Designing a minibinder against a Kwoniella phosphopantetheinyl transferase domain

This site asks a binder to handle several kinds of chemistry at once. Its strands expose isoleucine, valine and methionine side chains beside small polar serines, while the adjoining helices mix aromatic rings with charges of both signs. Covering nonpolar surface is generally favorable, but any polar group buried along with it needs a partner to replace the water it loses.

The target is a 4'-phosphopantetheinyl transferase domain-containing protein from Kwoniella, and the binder is a 66-residue minibinder. All structures and outcomes here are computed predictions, not measurements, and real binding may differ.

Target sequence: MIAGIGIDILSLTRFRTLLLKRDPYKVAKRICTEAEFELFGRLSMTGNATSTSTSTSTPTNSSFEENAEGSQVLERQLRFLSCRWALKEAAYKSLSAHLHGISWKDLHITHTKSGAPVLYPTQKDHRDRFDLIGSLSHDAGMVVGMVIAQFKK

Starting binder: DILREFSLNAKIFLDYDEDDDEILVFIFLRNEDLTKDEVKRIHDMIYDQLTKILGRKIKLTLFVFR

Predicted complex (target, then binder):
Amino acid sequence: MIAGIGIDILSLTRFRTLLLKRDPYKVAKRICTEAEFELFGRLSMTGNATSTSTSTSTPTNSSFEENAEGSQVLERQLRFLSCRWALKEAAYKSLSAHLHGISWKDLHITHTKSGAPVLYPTQKDHRDRFDLIGSLSHDAGMVVGMVIAQFKK
Amino acid sequence: DILREFSLNAKIFLDYDEDDDEILVFIFLRNEDLTKDEVKRIHDMIYDQLTKILGRKIKLTLFVFR
Repeated sequence: MIAGIGIDILSLTRFRTLLLKRDPYKVAKRICTEAEFELFGRLSMTGNATSTSTSTSTPTNSSFEENAEGSQVLERQLRFLSCRWALKEAAYKSLSAHLHGISWKDLHITHTKSGAPVLYPTQKDHRDRFDLIGSLSHDAGMVVGMVIAQFKK
Repeated sequence: DILREFSLNAKIFLDYDEDDDEILVFIFLRNEDLTKDEVKRIHDMIYDQLTKILGRKIKLTLFVFR
């Protein structure tokens, strides 16, 4: 039985501007559970910083390589955070008739092996009452997150 | 307050048409910055997501207003 449905539609362009303006780590700290924040920390590390082994102390004009590496980190951060923002907003809306005062930390998101999102309420009382079915897609710089809340038992 | 300037203001409602055995989905979206092409893409994204979740065809109407 459907308890509620929620949707969130967000602009990746505006969200990228947010991350550049407010530091991705601060946004992550606000919207992620502790476990999600640890994952965010790992994906935020650059892959090749130690492999350069100081072969050249004065890279002449290789700033575009550094920009490409930093841009790839930002893209990983953007995908991770926009996914969680859209799904947690949609989940909040899907539950709003039944639960009061839900925060970002009351929801945890994992993914199946196929990459489908799995939404997990962090409070036992919420898990006992509701199953959350989430869906996320993105195209043309837009992200759509949808959540159906179903009564459990 | 969970509504932010980065998220579009959208509400969704479900209804059921017994005569046609259809799930009716209405989405009300407040936004003045979207082009018609962007609205069509959002419509198609929502249709695909909902039909997958619900496991059946739907009739989707997307209202965009300011």

Each mutant is made from, and compared with, the best design so far, called the working design. Target residues are identified as such, and all others belong to the binder.

1. With D33→M and Q49→S in place, the binder is predicted to underperform the starting design. Beforehand, loop residue D33 forms a salt bridge with target R14. Q49, on helix 2, hydrogen-bonds to target S135 and S137 and to the target backbone at S135 and V144. Methionine has no charge, and serine probably lacks the reach of glutamine, but the mutant cannot be placed reliably, so both explanations are inferences. The starting design stays.

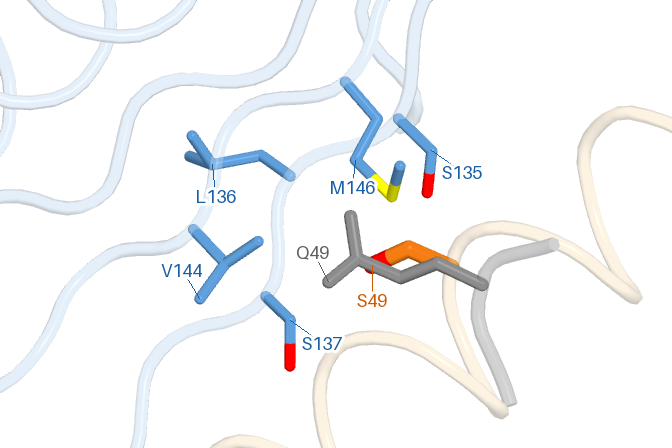
Q49→S beside target S135, S137, V144 and M146, with the old side chain in gray, the new one in orange and target residues in blue. These views use one predicted model apiece and draw its polar contacts as dashes; the text counts only contacts that most of the models share.

2. After I2→S and L3→S, the modelled interface is far more stable. Neither helix 1 position holds a lasting contact with the target, before or after. Elsewhere, L14 gains packing against target I2, and R4 loses its contact with target W85. Serine may suit these positions because it is more comfortable in water, but the contacts do not explain so large a gain. Both mutations enter the working design.

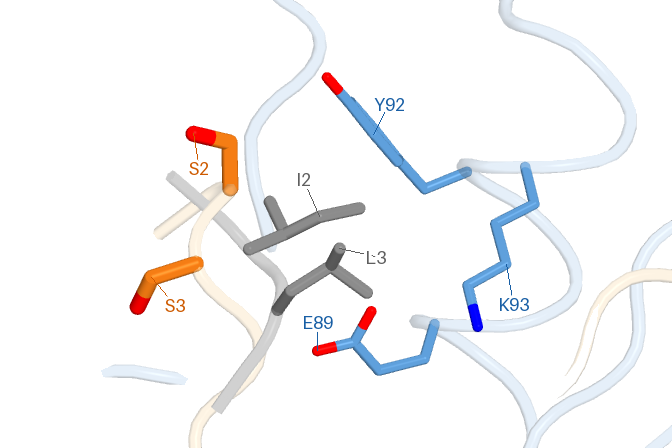
I2→S and L3→S, shown with target E89, Y92 and K93.

3. For D1→N with Q49→E, predicted affinity is greatly diminished. At the start of the chain, D1 has a salt bridge to target R30, which neutral N1 only grazes. E49 keeps a hydrogen bond to target S135 but loses those to the target backbone. Glutamate is shaped like glutamine yet lacks its hydrogen-bond donor, which may matter here, although the two mutations cannot be separated. Neither is kept.

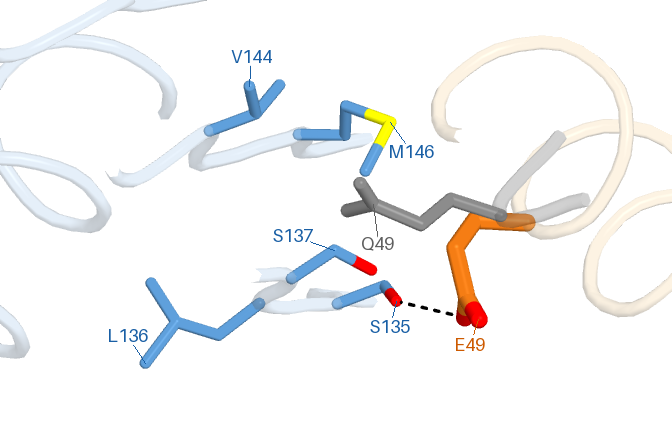
Q49→E, shown with target S135, L136, S137, V144 and M146.

4. For L50→W and L54→Y, the predicted outcome is a large loss of affinity. On helix 2, L50 rests against target M146 and L54 against target I148. The aromatic replacements reach further, W50 adding target I5 and I148, and Y54 adding target I2. However, I12, L14 and I46 lose their contacts with target I5, I2 and I7, respectively. The rings seem to gain ground by displacing their neighbors, and both leucines stay.

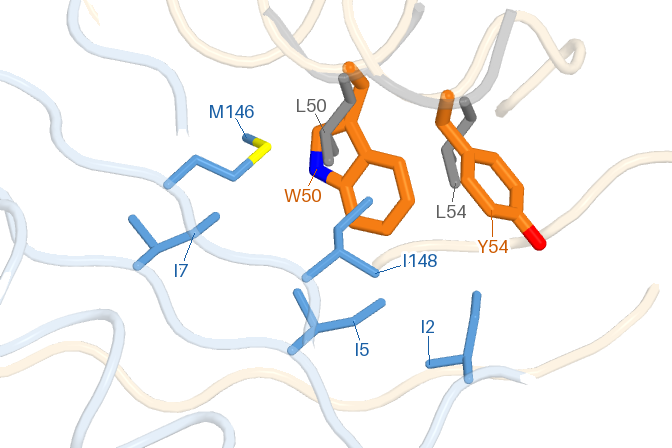
L50→W and L54→Y among target I2, I5, I7, M146 and I148.

5. The mutant carrying F6→Y, L34→R and Q49→V behaves in the model as a severely compromised binder. On helix 1, Y6 keeps target L18 and W85, gives up target F15, and picks up target S11 and R14. Loop residue L34 only brushes target M142, whereas R34 brings a positive charge close to target R14. V49 still lies against the target strands, but its side chain cannot hydrogen-bond. Repulsion and lost polar bonds could both contribute, and the working design is unchanged.

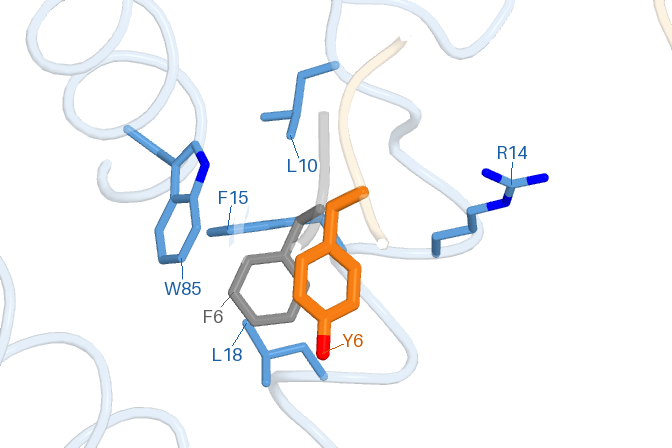
F6→Y, shown with target L10, R14, F15, L18 and W85.

6. On Q49→Y with L54→Y, the computed verdict is a greatly impaired binder. These helix 2 mutations remove the amide that bonds to target S135 and V144 and the leucine that meets target I148. No dependable bound arrangement emerges, so crowding by the rings is only a possible cause. Both are set aside.

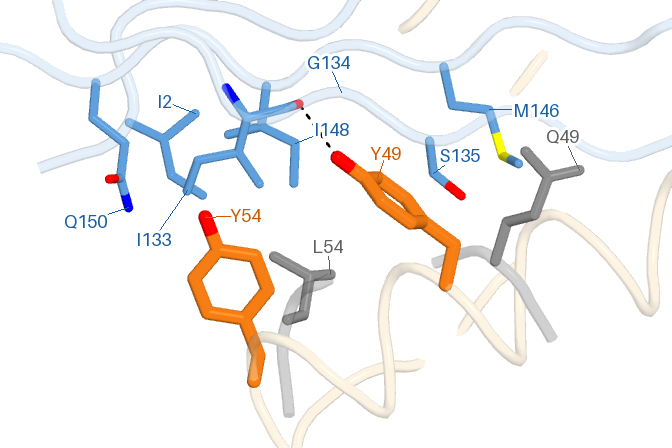
Q49→Y and L54→Y, shown with target I2, I133, S135, M146 and I148.

7. With S7→K and I46→V in place, the binder is expected to outbind the working design. Loop residue S7 hydrogen-bonds to target D8, while K7 forms salt bridges with target D8 and E89 and lies against target L10. A long, positive side chain plausibly suits this acidic pair, despite target K93 nearby. On helix 2, the shorter V46 keeps target M146 but loses target I7, and I42 loses target I9. The salt bridges are the more obvious explanation, though neither mutation is tested alone. Both are carried forward.

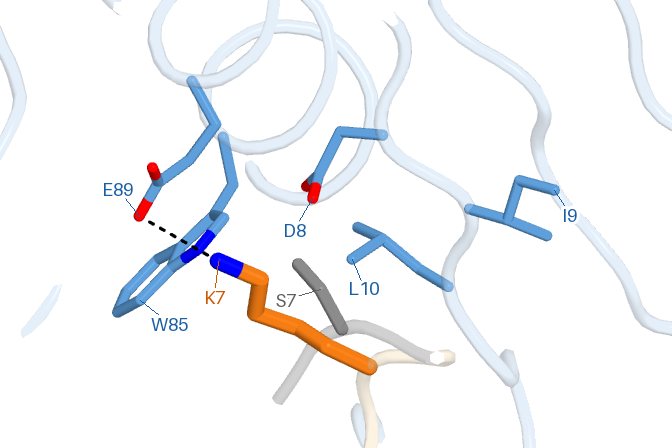
S7→K beside target D8, I9, L10, W85 and E89.

8. After K11→V and R41→K, the predicted interface is far less stable. K11, on strand 1, just grazes target I7, and V11 makes no lasting contact. On helix 2, K41 preserves the salt bridge to target D139 and the packing on target A140 that arginine makes. L14 does lose target I2, but these modest changes hardly account for the size of the drop. Neither mutation is kept.

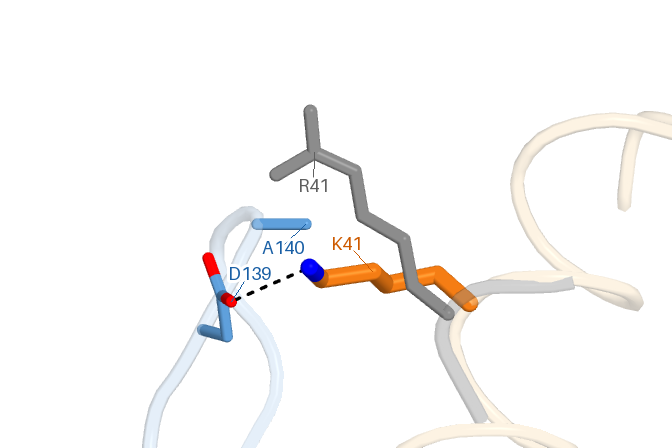
R41→K beside target D139 and A140.

9. With F6→T, I12→S and L29→Q, computed affinity falls far below that of the working design. F6 nestles among target L10, R14, F15, L18 and W85, whereas T6 holds none of them. On strand 1, I12 covers target I5, G6 and I7, but S12 scarcely reaches target I5. Position 29, on strand 2, skims target I9 either way. The binder shifts, bringing N31 and E32 to target R14 and breaking the backbone hydrogen bond between L8 and target I9. Lost hydrophobic burial is a likely cause, and the mutant is dropped.

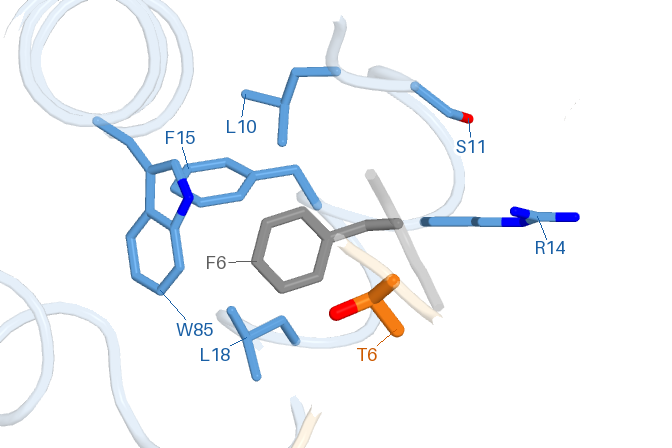
F6→T, shown with target L10, S11, R14, F15, L18 and W85.

10. For L8→F and R41→H, the prediction is a large loss of affinity. In the loop, F8 retains leucine's backbone bond to target I9 and its packing on target I9 and M142, and it adds target L10 and S11. H41 replaces the salt bridge to target D139 with a hydrogen bond. Histidine is shorter than arginine and mostly neutral, so it may be a poorer partner for aspartate, though the bulk of F8 could also be costly. L8 and R41 remain.

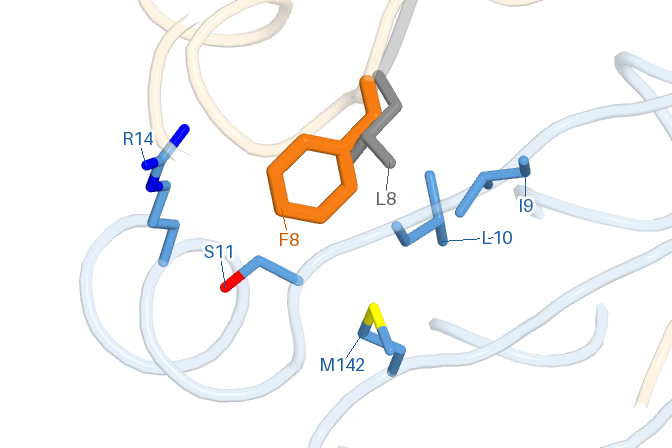
L8→F among target I9, L10, S11, R14 and M142.

11. The mutant with I12→V, Q49→R and L50→V is modelled as a much weaker binder. The valines shorten side chains that cover target I5 to I7 and target M146, while arginine puts a long, charged group where glutamine bonds to the target backbone. Any of these could hurt, but the mutant's placement is too uncertain to show new contacts. The working design stands.

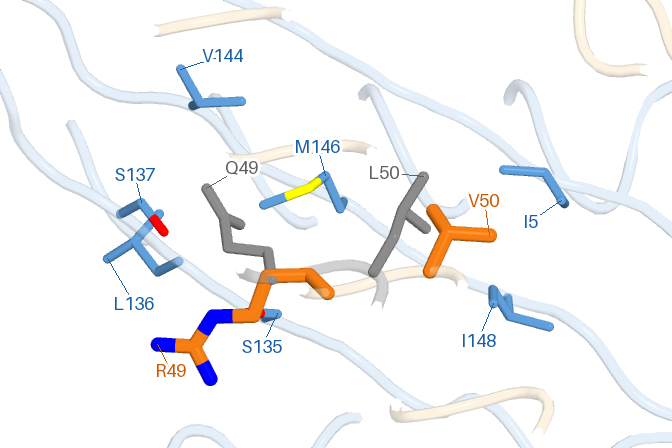
Q49→R and L50→V, shown with target I5, S135, S137, V144, M146 and I148.

12. On L14→V with V46→I, the predicted verdict is a strongly impaired binder. L14, on strand 1, spans target I2 and I5, but V14 reaches only the latter. Restoring I46 recovers the contact with target I7 alongside target M146. Since earlier working designs accommodate I46, suspicion falls on the shorter residue at 14, although the reversion may also undo part of the gain in mutant 7. L14 and V46 stay.

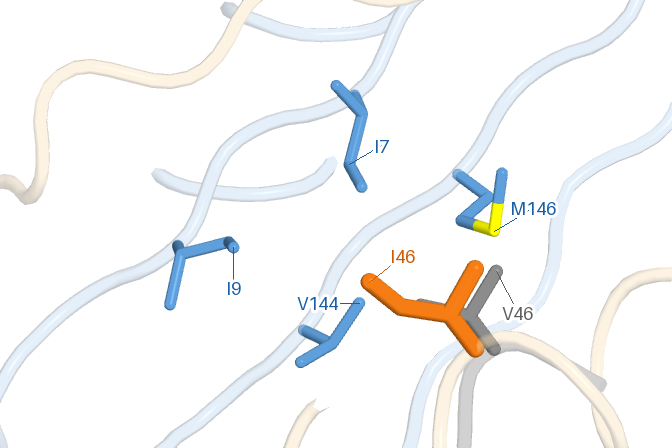
V46→I beside target I7, I9, V144 and M146.

13. With K11→L and Q49→Y in place, the binder is predicted to fall far short of the working design. K11 has only a glancing contact with target I7, whereas Q49 is hydrogen-bonded to the target strands. As in mutant 6, no trustworthy complex results. The shared tyrosine is therefore the likelier cause, and neither mutation is adopted.

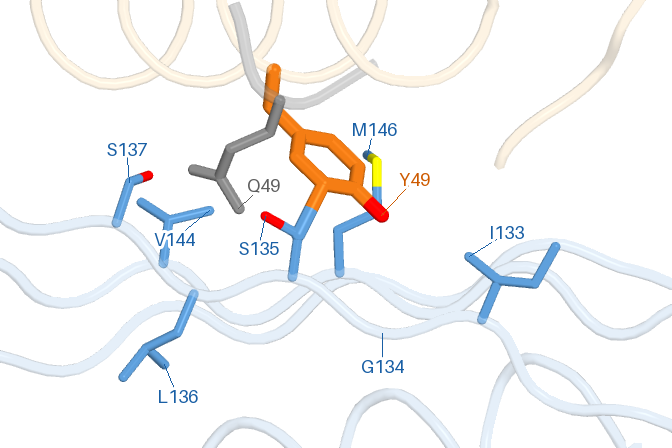
Q49→Y, shown with target I133, S135, S137, V144 and M146.

14. After F6→L and Q49→V, the interface is expected to be much less stable. Leucine stays hydrophobic but lacks the broad ring that meets target F15, L18 and W85. Valine cannot reproduce the hydrogen bonds to target S135 and V144. Two separate anchors may thus weaken together, though the model offers no reliable placement to confirm it. The working design is retained.

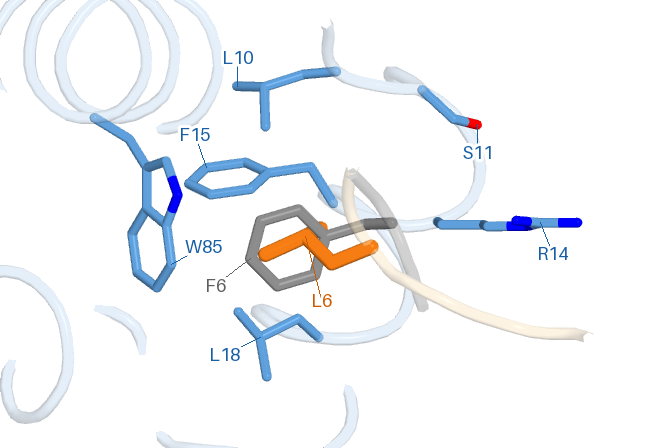
F6→L, shown with target L10, S11, R14, F15, L18 and W85.

15. For K11→E with L14→P, modelled affinity is sharply diminished. On strand 1, E11 loses lysine's faint contact with target I7, and P14 keeps target I5 but not target I2. Further off, R41 loses its salt bridge to target D139, and Q49 its bond to the backbone of target S135. Proline has no backbone NH and fits strands poorly, so a distortion may spread to helix 2, though the charge reversal at 11 could contribute too. Both are discarded.

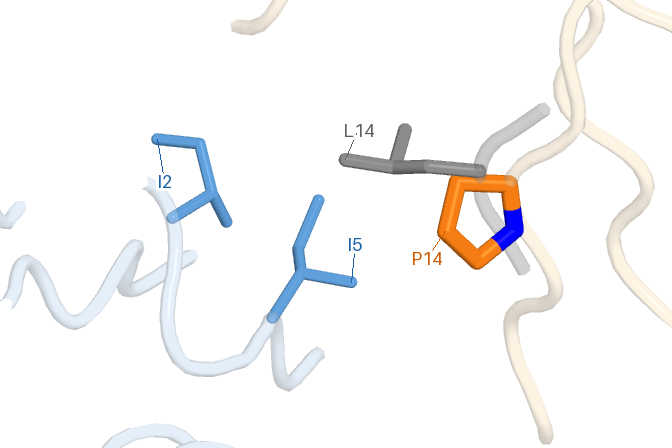
L14→P beside target I2 and I5.

16. For K7→R, K11→R and D33→G, the predicted outcome is a gain of affinity. R7 keeps the salt bridges to target D8 and E89 and the contact with target L10, and it remains near target K93. It also adds packing against target W85 and E89, as might be expected of arginine's broad, flat end group. R11 only brushes target I7, as lysine does, and G33 gives up the salt bridge to target R14. Elsewhere, S3 now meets target W85. R7 offers the clearest rationale, but its effect is not isolated. All three mutations join the working design.

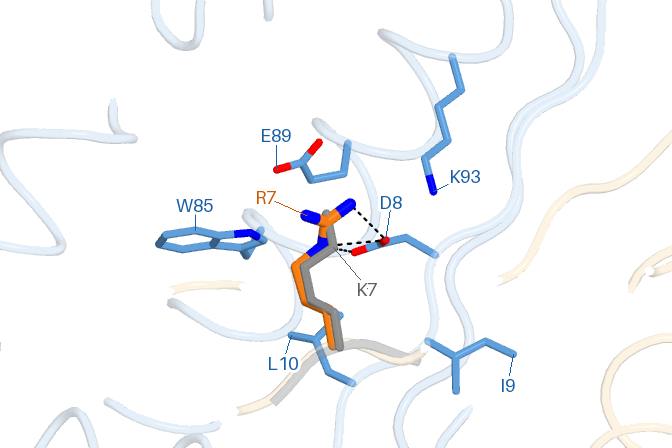
K7→R among target D8, L10, W85, E89 and K93.

17. The mutant with S3→L, E5→S and M45→E behaves in the prediction as a badly compromised binder. In the working design, helix 1 sets S3 against target W85 and E5 lightly against target R14, while M45, on helix 2, lies across target S137, H138, D139 and V144. Glutamate there would bring a negative charge beside target D139, and L3 reverses a mutation from mutant 2. With no dependable structure for the complex, these reasons remain conjecture. None of the mutations is kept.

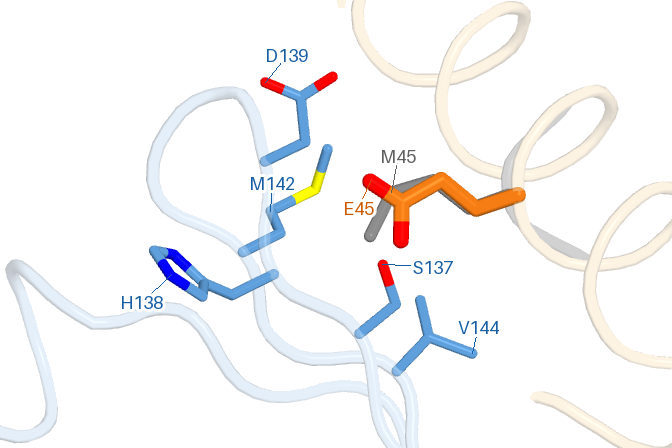
M45→E, with the mutant laid onto the working design's pose, beside target S137, H138, D139, M142 and V144.

The best design overall is mutant 16, which differs from the start by I2→S, L3→S, S7→R, K11→R, D33→G and I46→V. It is predicted to bind far better than the starting design, and its interface is modelled with confidence.

Final binder: DSSREFRLNARIFLDYDEDDDEILVFIFLRNEGLTKDEVKRIHDMVYDQLTKILGRKIKLTLFVFR

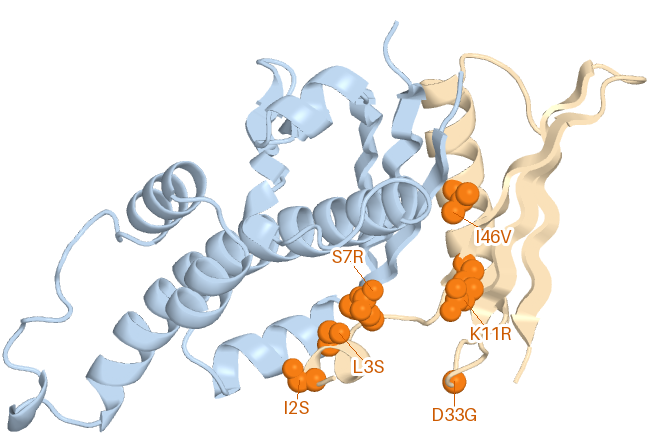
The whole final complex, with the target in pale blue, the binder in pale orange and the side chains that differ from the start as orange spheres.

What, then, does this target want? Every mutant combines mutations, so the preferences of single positions are inferred. Against the target helices, the predictions favor phenylalanine at 6 and a long, positive side chain at 7, preferably arginine, to pair with target D8 and E89. Small polar residues suit positions 2 and 3. Along the target strands, the predictions favor aliphatic side chains of fitting size: L8, which also bonds to the backbone of target I9, then I12 and L14, and the helix 2 face of I42, M45, V46, L50, I53 and L54. Within that face they favor glutamine at 49, a neutral amide able to bond to the target backbone, and arginine at 41 opposite target D139.

The predictions disfavor every mutant that replaces F6, L14, R41 or Q49, even with a similar residue. They also argue against aromatic bulk at 8, 50 and 54, a shorter side chain at 12, proline in strand 1, a positive charge at 34 near target R14, and a negative charge at 45 near target D139.